# Design review of a nanobody against human Protein C10

Target, Protein C10: ASASTQPAALSAEQAKVVLAEVIQAFSAPENAVRMDEARDNACNDMGKMLQFVLPVATQIQQEVIKAYGFSCDGEGVLKFARLVKSYEAQDPEIASLSGKLKALFLPPMTLPPHGPAAGGSVAAS

Starting nanobody, numbered sequentially like the target: EVQLVESGGGLVQAGGSLRLFCAASGFPFRYYGLAWLRQAPGKRREWVAYIDFDGDTTYADSVRDRFTISRDNAKNTVSLQMNSLKPEDTAIYFCAATDYLFYDEPPNESLYAHWGQGTQVTVSS

Modelled complex:
């Protein structure tokens, strides 16, 4: 195979398959435990949620998308995010799947933030 | 610890220009979208400009074509070039961050995990 150094760009249909697999991976018992531990370490602190949860969620995504030609690092995840971004405006199913994935990164709470409404000016720390 | 520190505010004559800077630390900067928001005296905080992880920009209608948001991932900074300033641009300007999944999301404050202290911009006639 002469083209092994240039992975093909995923089609919209392939992107849907990969998105669905990423979303499903968060439901696997091992990954649910990893996410729960990250959230526990964050102690409901929004800044710590991004500090502890995002790296774990990123790693779970990496583990899935590497099978589809994305590098096993943060660049791979950002490349996948860029690919999804390129299809989202023109494909409602990709937009729906993307929304589900985004919801997995949100804190366990209602859609409007409950903490900032109380203080509005809470500093990091 | 996560920090966002704004600078570059000051007093400027109408029609003038000013450049704001936001220095970020304590998180993997390239994974985040960055926004500028502002709060004028007696008014609610409003979104001004957004730049996603990929560098794509969005602007509020009131500042379109006058303000330019940009980012420097090597220096972990985001900046806002403000041209053709008007008295109505007088406000405290805030820098804020959200993760890479919200790449086309405009100014929903619930999506921003961290906020700076703000920097005052005053535009005199």
């Amino acid at each position: 195979a002469s083209a092994s150094t240039q992975p093909a760009a995923l089609s919209a249909e392939q992107a849907k398959v990969v998105l669905a697999e990423v979303i499903q991976a968060f439901s696997a018992p091992e990954n649910a435990v990893r996410m729960d531990e990250a959230r526990d370490n964050a102690c409901n602190d929004m800044g710590k949620m991004l500090q502890f949860v995002l790296p774990v969620a990123t790693q779970i995504q990496q583990e899935v998308i590497k099978a589809y030609g994305f590098s096993c690092d943060g660049e791979g995840v950002l490349k996948f995010a860029r690919l999804v971004k390129s299809y989202e405006a023109q494909d409602p199913e990709i937009a729906s799947l993307s929304g589900k994935l985004k919801a997995l990164f949100l804190p366990p709470m209602t859609l409007p933030p409950h903490g900032p409404a109380a203080g509005g000016s809470v500093a990091a720390s | 610890e996560v920090q966002l520190v704004e600078s570059g505010g000051g007093l400027v004559q109408a029609g003038g220009s000013l450049r704001l800077f936001c220095a970020a630390s304590g998180f993997p900067f390239r994974y985040y979208g960055l926004a500028w928001l502002r709060q004028a005296p007696g008014k609610r905080r409003e979104w001004v400009a957004y730049i996603d992880f990929d560098g794509d920009t969005t602007y509020a209608d009131s500042v379109r074509d006058r303000f330019t948001i940009s980012r420097d991932n090597a220096k972990n900074t985001v900046s806002l070039q403000m041209n053709s300033l008007k008295p109505e641009d007088t406000a405290i300007y805030f820098c804020a961050a959200t993760d890479y999944l919200f790449y086309d999301e405009p100014p929903n404050e619930s999506l921003y995990a961290h906020w700076g202290q703000g920097t005052q911009v005053t535009v005199s006639s």

All structures and binding effects here are computed and would need testing at the bench.

## D54K and L101Y

The first mutant combined D54K and L101Y. Binder Asp54, in CDR2, had formed salt bridges with target Arg82 and Lys85, while binder Leu101, in CDR3, lay against target Lys102 and Phe105.

The mutant was predicted to bind far worse and was dropped. No reliable pose emerged. Placing lysine beside two positive residues probably caused repulsion, though the bulkier tyrosine may have contributed.

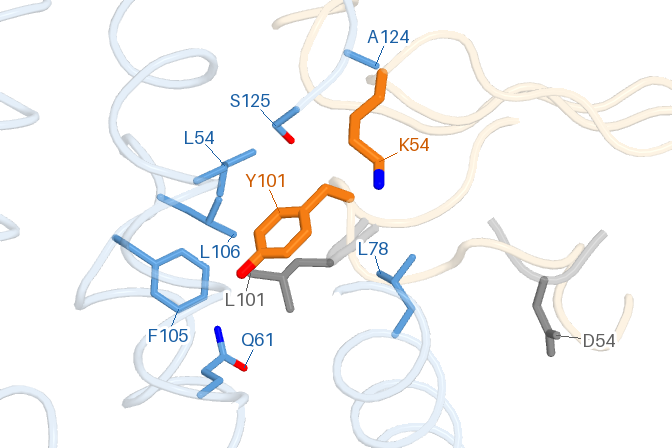
L101Y and D54K (old side chains gray, new orange), with target residues including Leu78 and Phe105 in blue. Here and below, any dashes link polar atoms that lie close in one sampled model; only those that persist from model to model count as bonds in the text.

## Y31L and E105L

Y31L replaced a CDR1 tyrosine resting on target Gly74 and Leu78, and E105L a CDR3 glutamate with no steady partner.

The modelled interface improved, and this mutant became the baseline. Binder Leu31 kept the tyrosine's contacts, suggesting that an aliphatic side chain sufficed there, while Leu105 only grazed target Pro113. These contacts did not explain the gain.

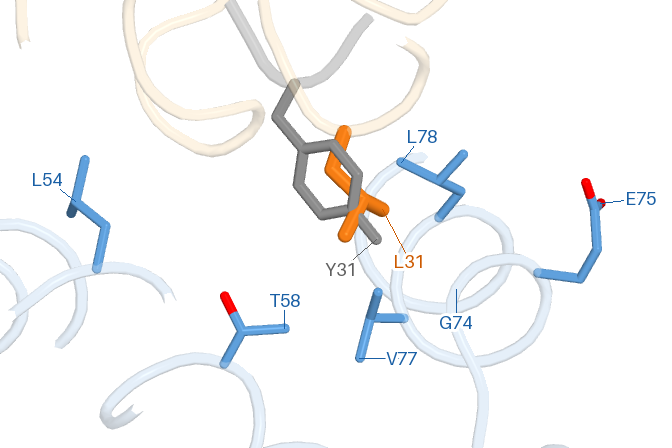
Y31L beside target Gly74, Val77 and Leu78.

## D99Y, S110A and A113P

These swaps all fell in CDR3. Binder Asp99 had touched target Leu54 and Phe105, Ser110 had brushed target Leu50, and Ala113 had met target Leu50 and Gln51, with a backbone hydrogen bond to the latter.

Predicted binding was about the same, so the baseline stayed. Binder Tyr99 added a hydrogen bond to target Thr58, Ala110 remained peripheral, and Pro113 lost the bond to target Gln51. Gains and losses may have cancelled.

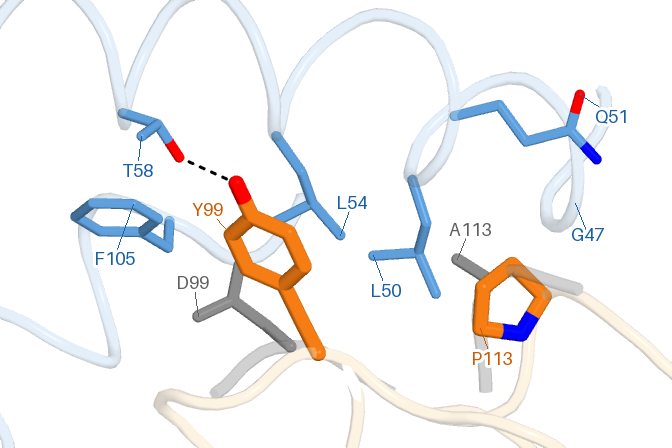
D99Y and A113P with target Leu50, Gln51, Leu54 and Thr58.

## R30I and P107R

R30I removed a CDR1 arginine that paired with target Glu75 and leaned on target Leu78. P107R changed a CDR3 proline with no lasting contact.

This mutant was superior by the score, and both swaps were carried forward. Binder Ile30 settled against target Gly74 and Leu78, while Arg107 found no steady partner. Nonpolar packing may suit this patch better than a salt bridge, although an indirect effect of P107R could not be excluded.

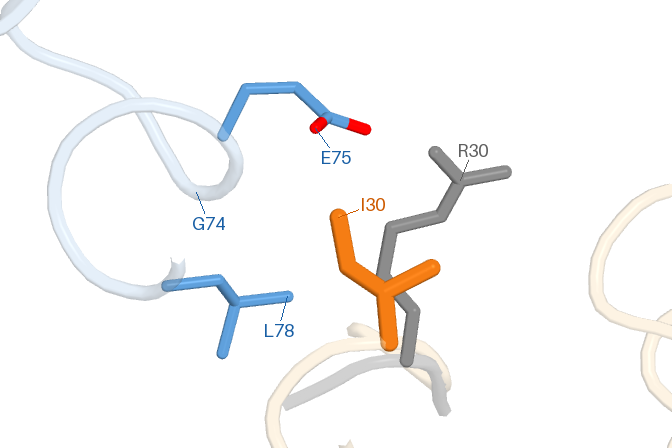
R30I with target Gly74, Glu75 and Leu78.

## D54A, S110A and A113P

D54A removed the binder carboxylate that bridged target Arg82 and Lys85. Alongside it, S110A and A113P altered two residues near target Leu50.

By the model, the mutant was far less likely to bind, and it was set aside. It could not be placed with confidence. Since the other two swaps had been tolerated alongside D99Y, the lost salt bridges were the likeliest cause.

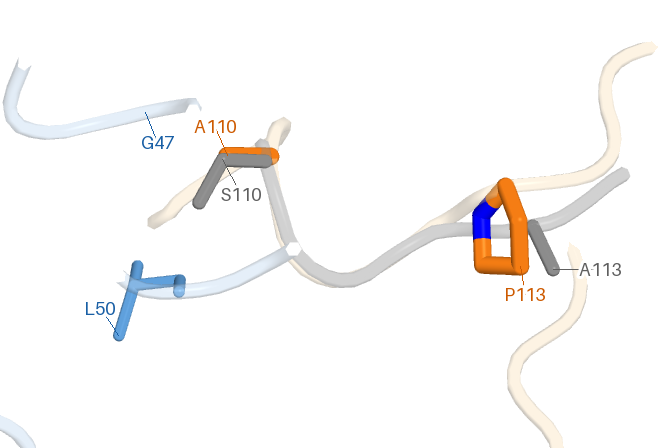
S110A and A113P near target Gly47 and Leu50, with the old binder overlaid on the new pose.

## D99Y, S110A and A113P revisited

This trio returned on the baseline that now held Ile30 and Arg107. Binder Asp99 still lay against target Leu54 and Phe105, with binder Ser110 and Ala113 beside target Leu50.

Again the modelled interface was essentially no better or worse, and the swaps were not kept. Binder Tyr99 bonded to target Thr58 and Pro113 gave up the bond to target Gln51, apparently the same even trade. The result also strengthened the case against D54A in the preceding mutant.

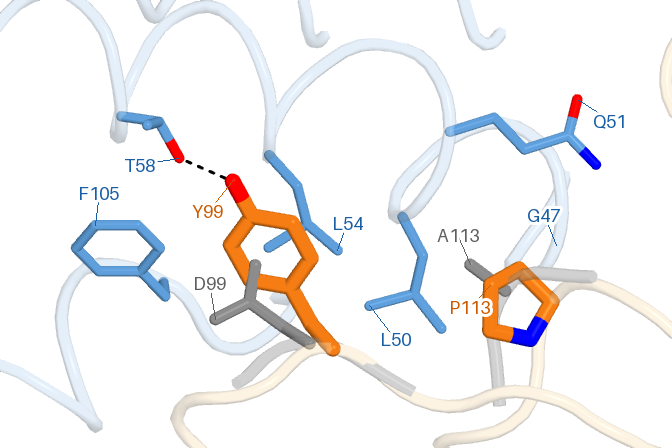
D99Y and A113P among target Leu50, Gln51, Thr58 and Phe105.

## T58S, Y103R and A113P

T58S changed a binder CDR2 residue without a steady contact. Y103R replaced a CDR3 tyrosine that touched target Lys85 and hydrogen-bonded to target Glu88, and A113P again altered the alanine beside target Leu50 and Gln51.

The mutant was predicted to bind better and became the baseline. Binder Arg103 formed a salt bridge with target Glu88, and Pro113 fitted against target Leu50 and Gln51, this time keeping the backbone bond. Binder Ser58 stayed unengaged. The new charge pair was a plausible source of the gain, but it was not tested alone.

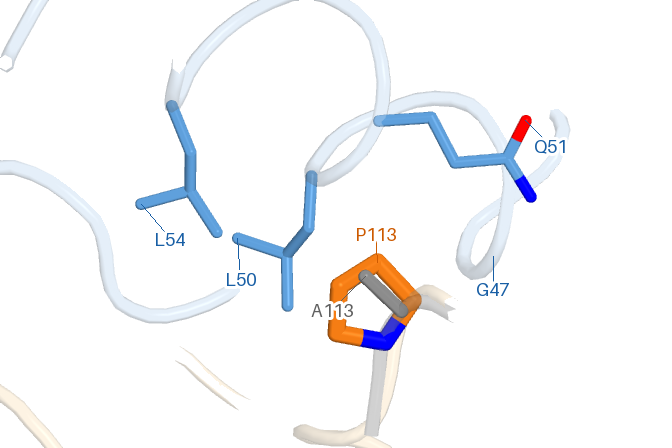
A113P with target Gly47, Leu50, Gln51 and Leu54.

## Y100M, L101Q and R103Q

Three CDR3 residues changed together. Binder Tyr100 had hydrogen-bonded to target Gln61 and touched target Ala81, binder Leu101 had met the target's own Leu101 and Phe105, and binder Arg103 had paired with target Glu88.

The modelled interface deteriorated, leaving the baseline in place. Binder Met100 and Gln101 preserved the packing, but the bond to target Gln61 vanished and binder Gln103 had no stable partner. Losing those polar links probably accounted for the decline.

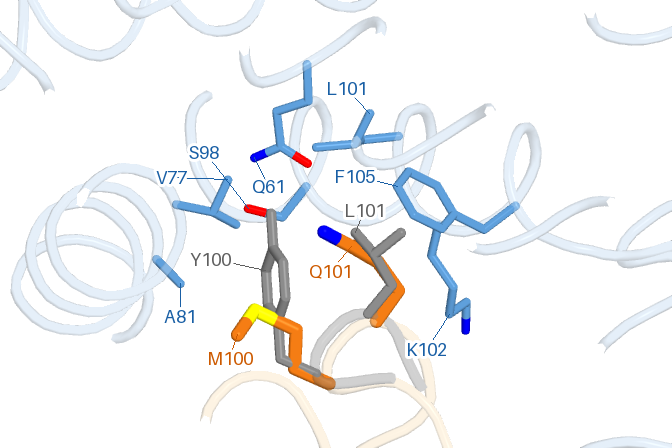
L101Q and Y100M with target Gln61, Ala81, Leu101 and Phe105.

## F53E and P113S

F53E replaced a CDR2 ring nestled among target Leu78, Ala81, Arg82 and Lys85. P113S replaced the proline on target Leu50 and Gln51.

Far inferior by the score, the mutant was discarded. It had no dependable pose. Despite the positive charges nearby, glutamate probably could not replace the ring's nonpolar packing, though the serine's share was unknown.

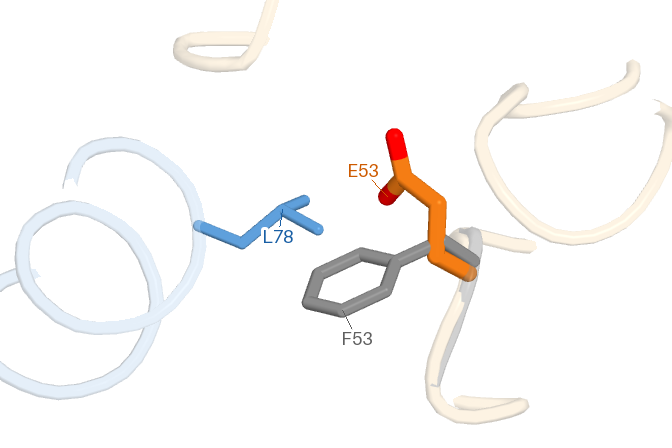
F53E near target Leu78, with the old binder superimposed on the new pose.

## I30K and D99Y

I30K put a positive charge where binder Ile30 had touched target Leu78, and D99Y replaced the aspartate against target Leu54.

The model rated this mutant less likely to bind, so neither swap was retained. Binder Lys30 paired with target Glu75, and Tyr99 hydrogen-bonded to target Thr58 and Gln61, yet binder Phe102 lost its contact with target Leu54. Earlier mutants with D99Y had been neutral, which hinted that position 30 favored a nonpolar side chain.

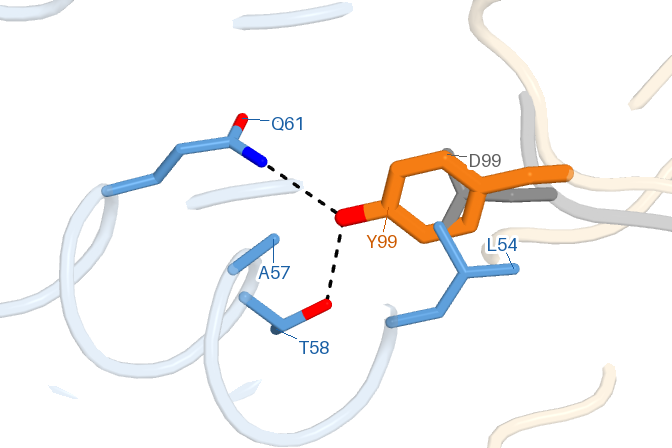
D99Y with target Leu54, Thr58 and Gln61.

## D56W and D104W

Two binder aspartates became tryptophans. Asp56, in CDR2, had formed a salt bridge with target Lys85, and Asp104, in CDR3, another with target Lys102.

Predicted binding was much worse, and the baseline stood. The model gave no trustworthy pose. Lost charge pairing, added bulk or both could have been responsible, at either site.

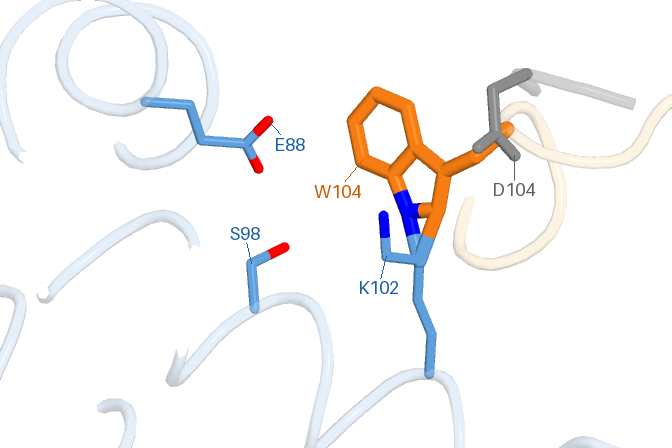
D104W with target Glu88, Ser98 and Lys102.

## F102E and D104E

F102E replaced a CDR3 ring that spanned target Leu50, Leu54, Lys102 and Leu106. D104E lengthened the acid paired with target Lys102.

The modelled interface deteriorated sharply, and the mutant was dropped. Its placement was too uncertain to assign contacts. Putting a charge among three leucines seemed more damaging than extending an acid by one carbon.

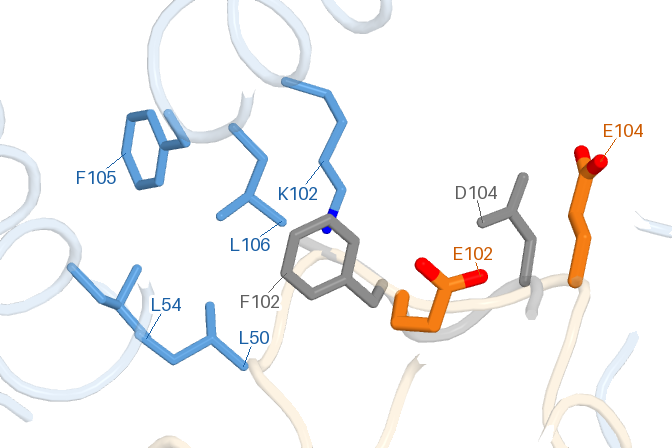
F102E and D104E with target Leu50, Leu54, Lys102 and Leu106.

## D104E and L105Y

D104E was next combined with L105Y. Both old binder residues had engaged target Lys102, the aspartate by charge and the leucine by packing.

This mutant was inferior by the score and was not adopted. Binder Glu104 kept the salt bridge but sat near the like-charged target Glu88, while binder Tyr105 shifted to target Leu106. Repulsion and lost packing on target Lys102 may both have mattered. Because D104E allowed a defined pose here, F102E looked like the main problem in the preceding mutant.

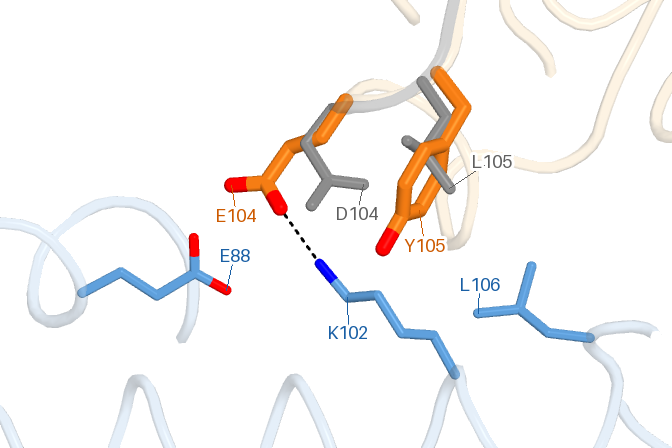
D104E and L105Y with target Glu88, Lys102 and Leu106.

## L101S, L111W and H114K

These swaps were spread along CDR3. Binder Leu101 had rested on target Leu101 and Phe105, binder Leu111 on target Leu106, and binder His114 on target Gln51.

Binding became far less likely by the model, and the baseline was kept. No convincing pose was found. Serine may have stripped away nonpolar contact and tryptophan may have crowded its site, but the three effects could not be separated.

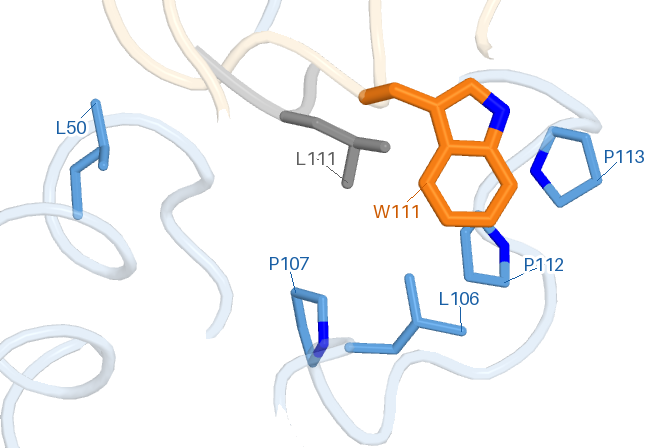
L111W with target Leu50, Leu106 and Pro107.

## L105W, S110V and P113L

Each swap enlarged a CDR3 side chain. Binder Leu105 had touched target Lys102, Ser110 had skimmed target Met46 and Leu50, and Pro113 had sat on target Leu50 and Gln51.

The mutant was predicted to bind worse and was not carried forward. Binder Trp105 additionally reached target Leu106 and Pro116, and Leu113 reached target Leu54, while Val110 stayed marginal. Binder Phe102 lost contact with target Lys102, so the extra bulk may have disturbed existing packing.

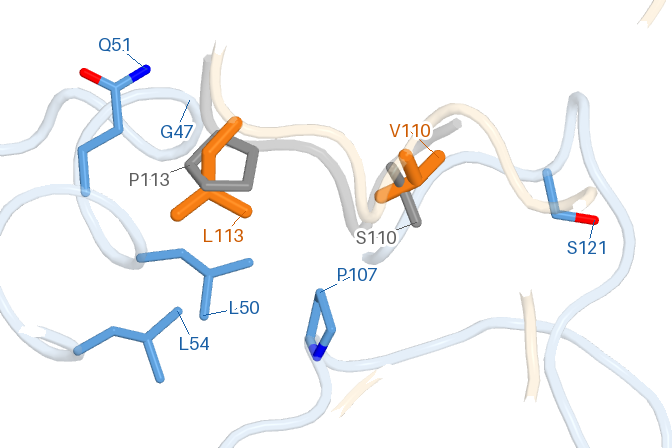
P113L and S110V with target Leu50, Gln51, Leu54 and Pro107.

## The best design and what the predictions favor

The best design carried R30I, Y31L, T58S, Y103R, E105L, P107R and A113P. It was predicted to bind far better than the start, with a confidently modelled interface.

Its sequence: EVQLVESGGGLVQAGGSLRLFCAASGFPFILYGLAWLRQAPGKRREWVAYIDFDGDTSYADSVRDRFTISRDNAKNTVSLQMNSLKPEDTAIYFCAATDYLFRDLPRNESLYPHWGQGTQVTVSS

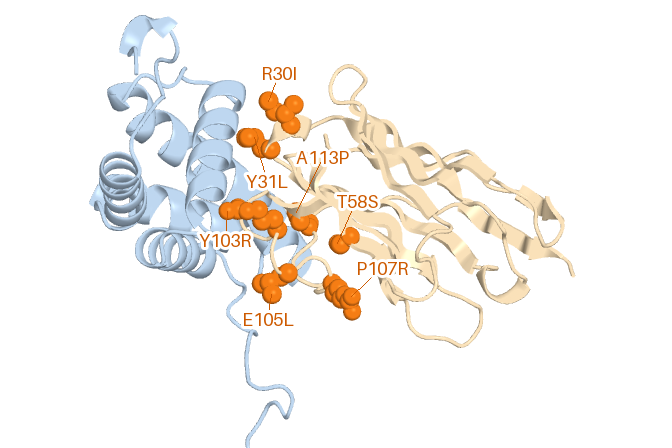
The whole complex, with the target pale blue, the binder pale orange and the changed side chains as orange spheres.

The predictions favored charges matched to the target's helices. Binder Asp52, Asp54 and Asp56 surrounded target Lys85, with Asp54 also reaching target Arg82. Binder Arg103 faced target Glu88, and binder Asp104 faced target Lys102. Binder Tyr100 supplied a hydrogen bond to target Gln61.

They also favored nonpolar side chains on two patches: binder Ile30, Leu31 and Phe53 around target Leu78, and binder Leu101, Phe102, Leu111 and Pro113 across target Leu50, Leu54, Phe105 and Leu106.

The model argued against removing the acid at binder position 54, replacing either contact phenylalanine with glutamate, or enlarging residues 104 and 105. Extra hydrogen bonds from binder Tyr99 brought no evident benefit. Because every mutant combined swaps, these preferences for single positions remain inferences.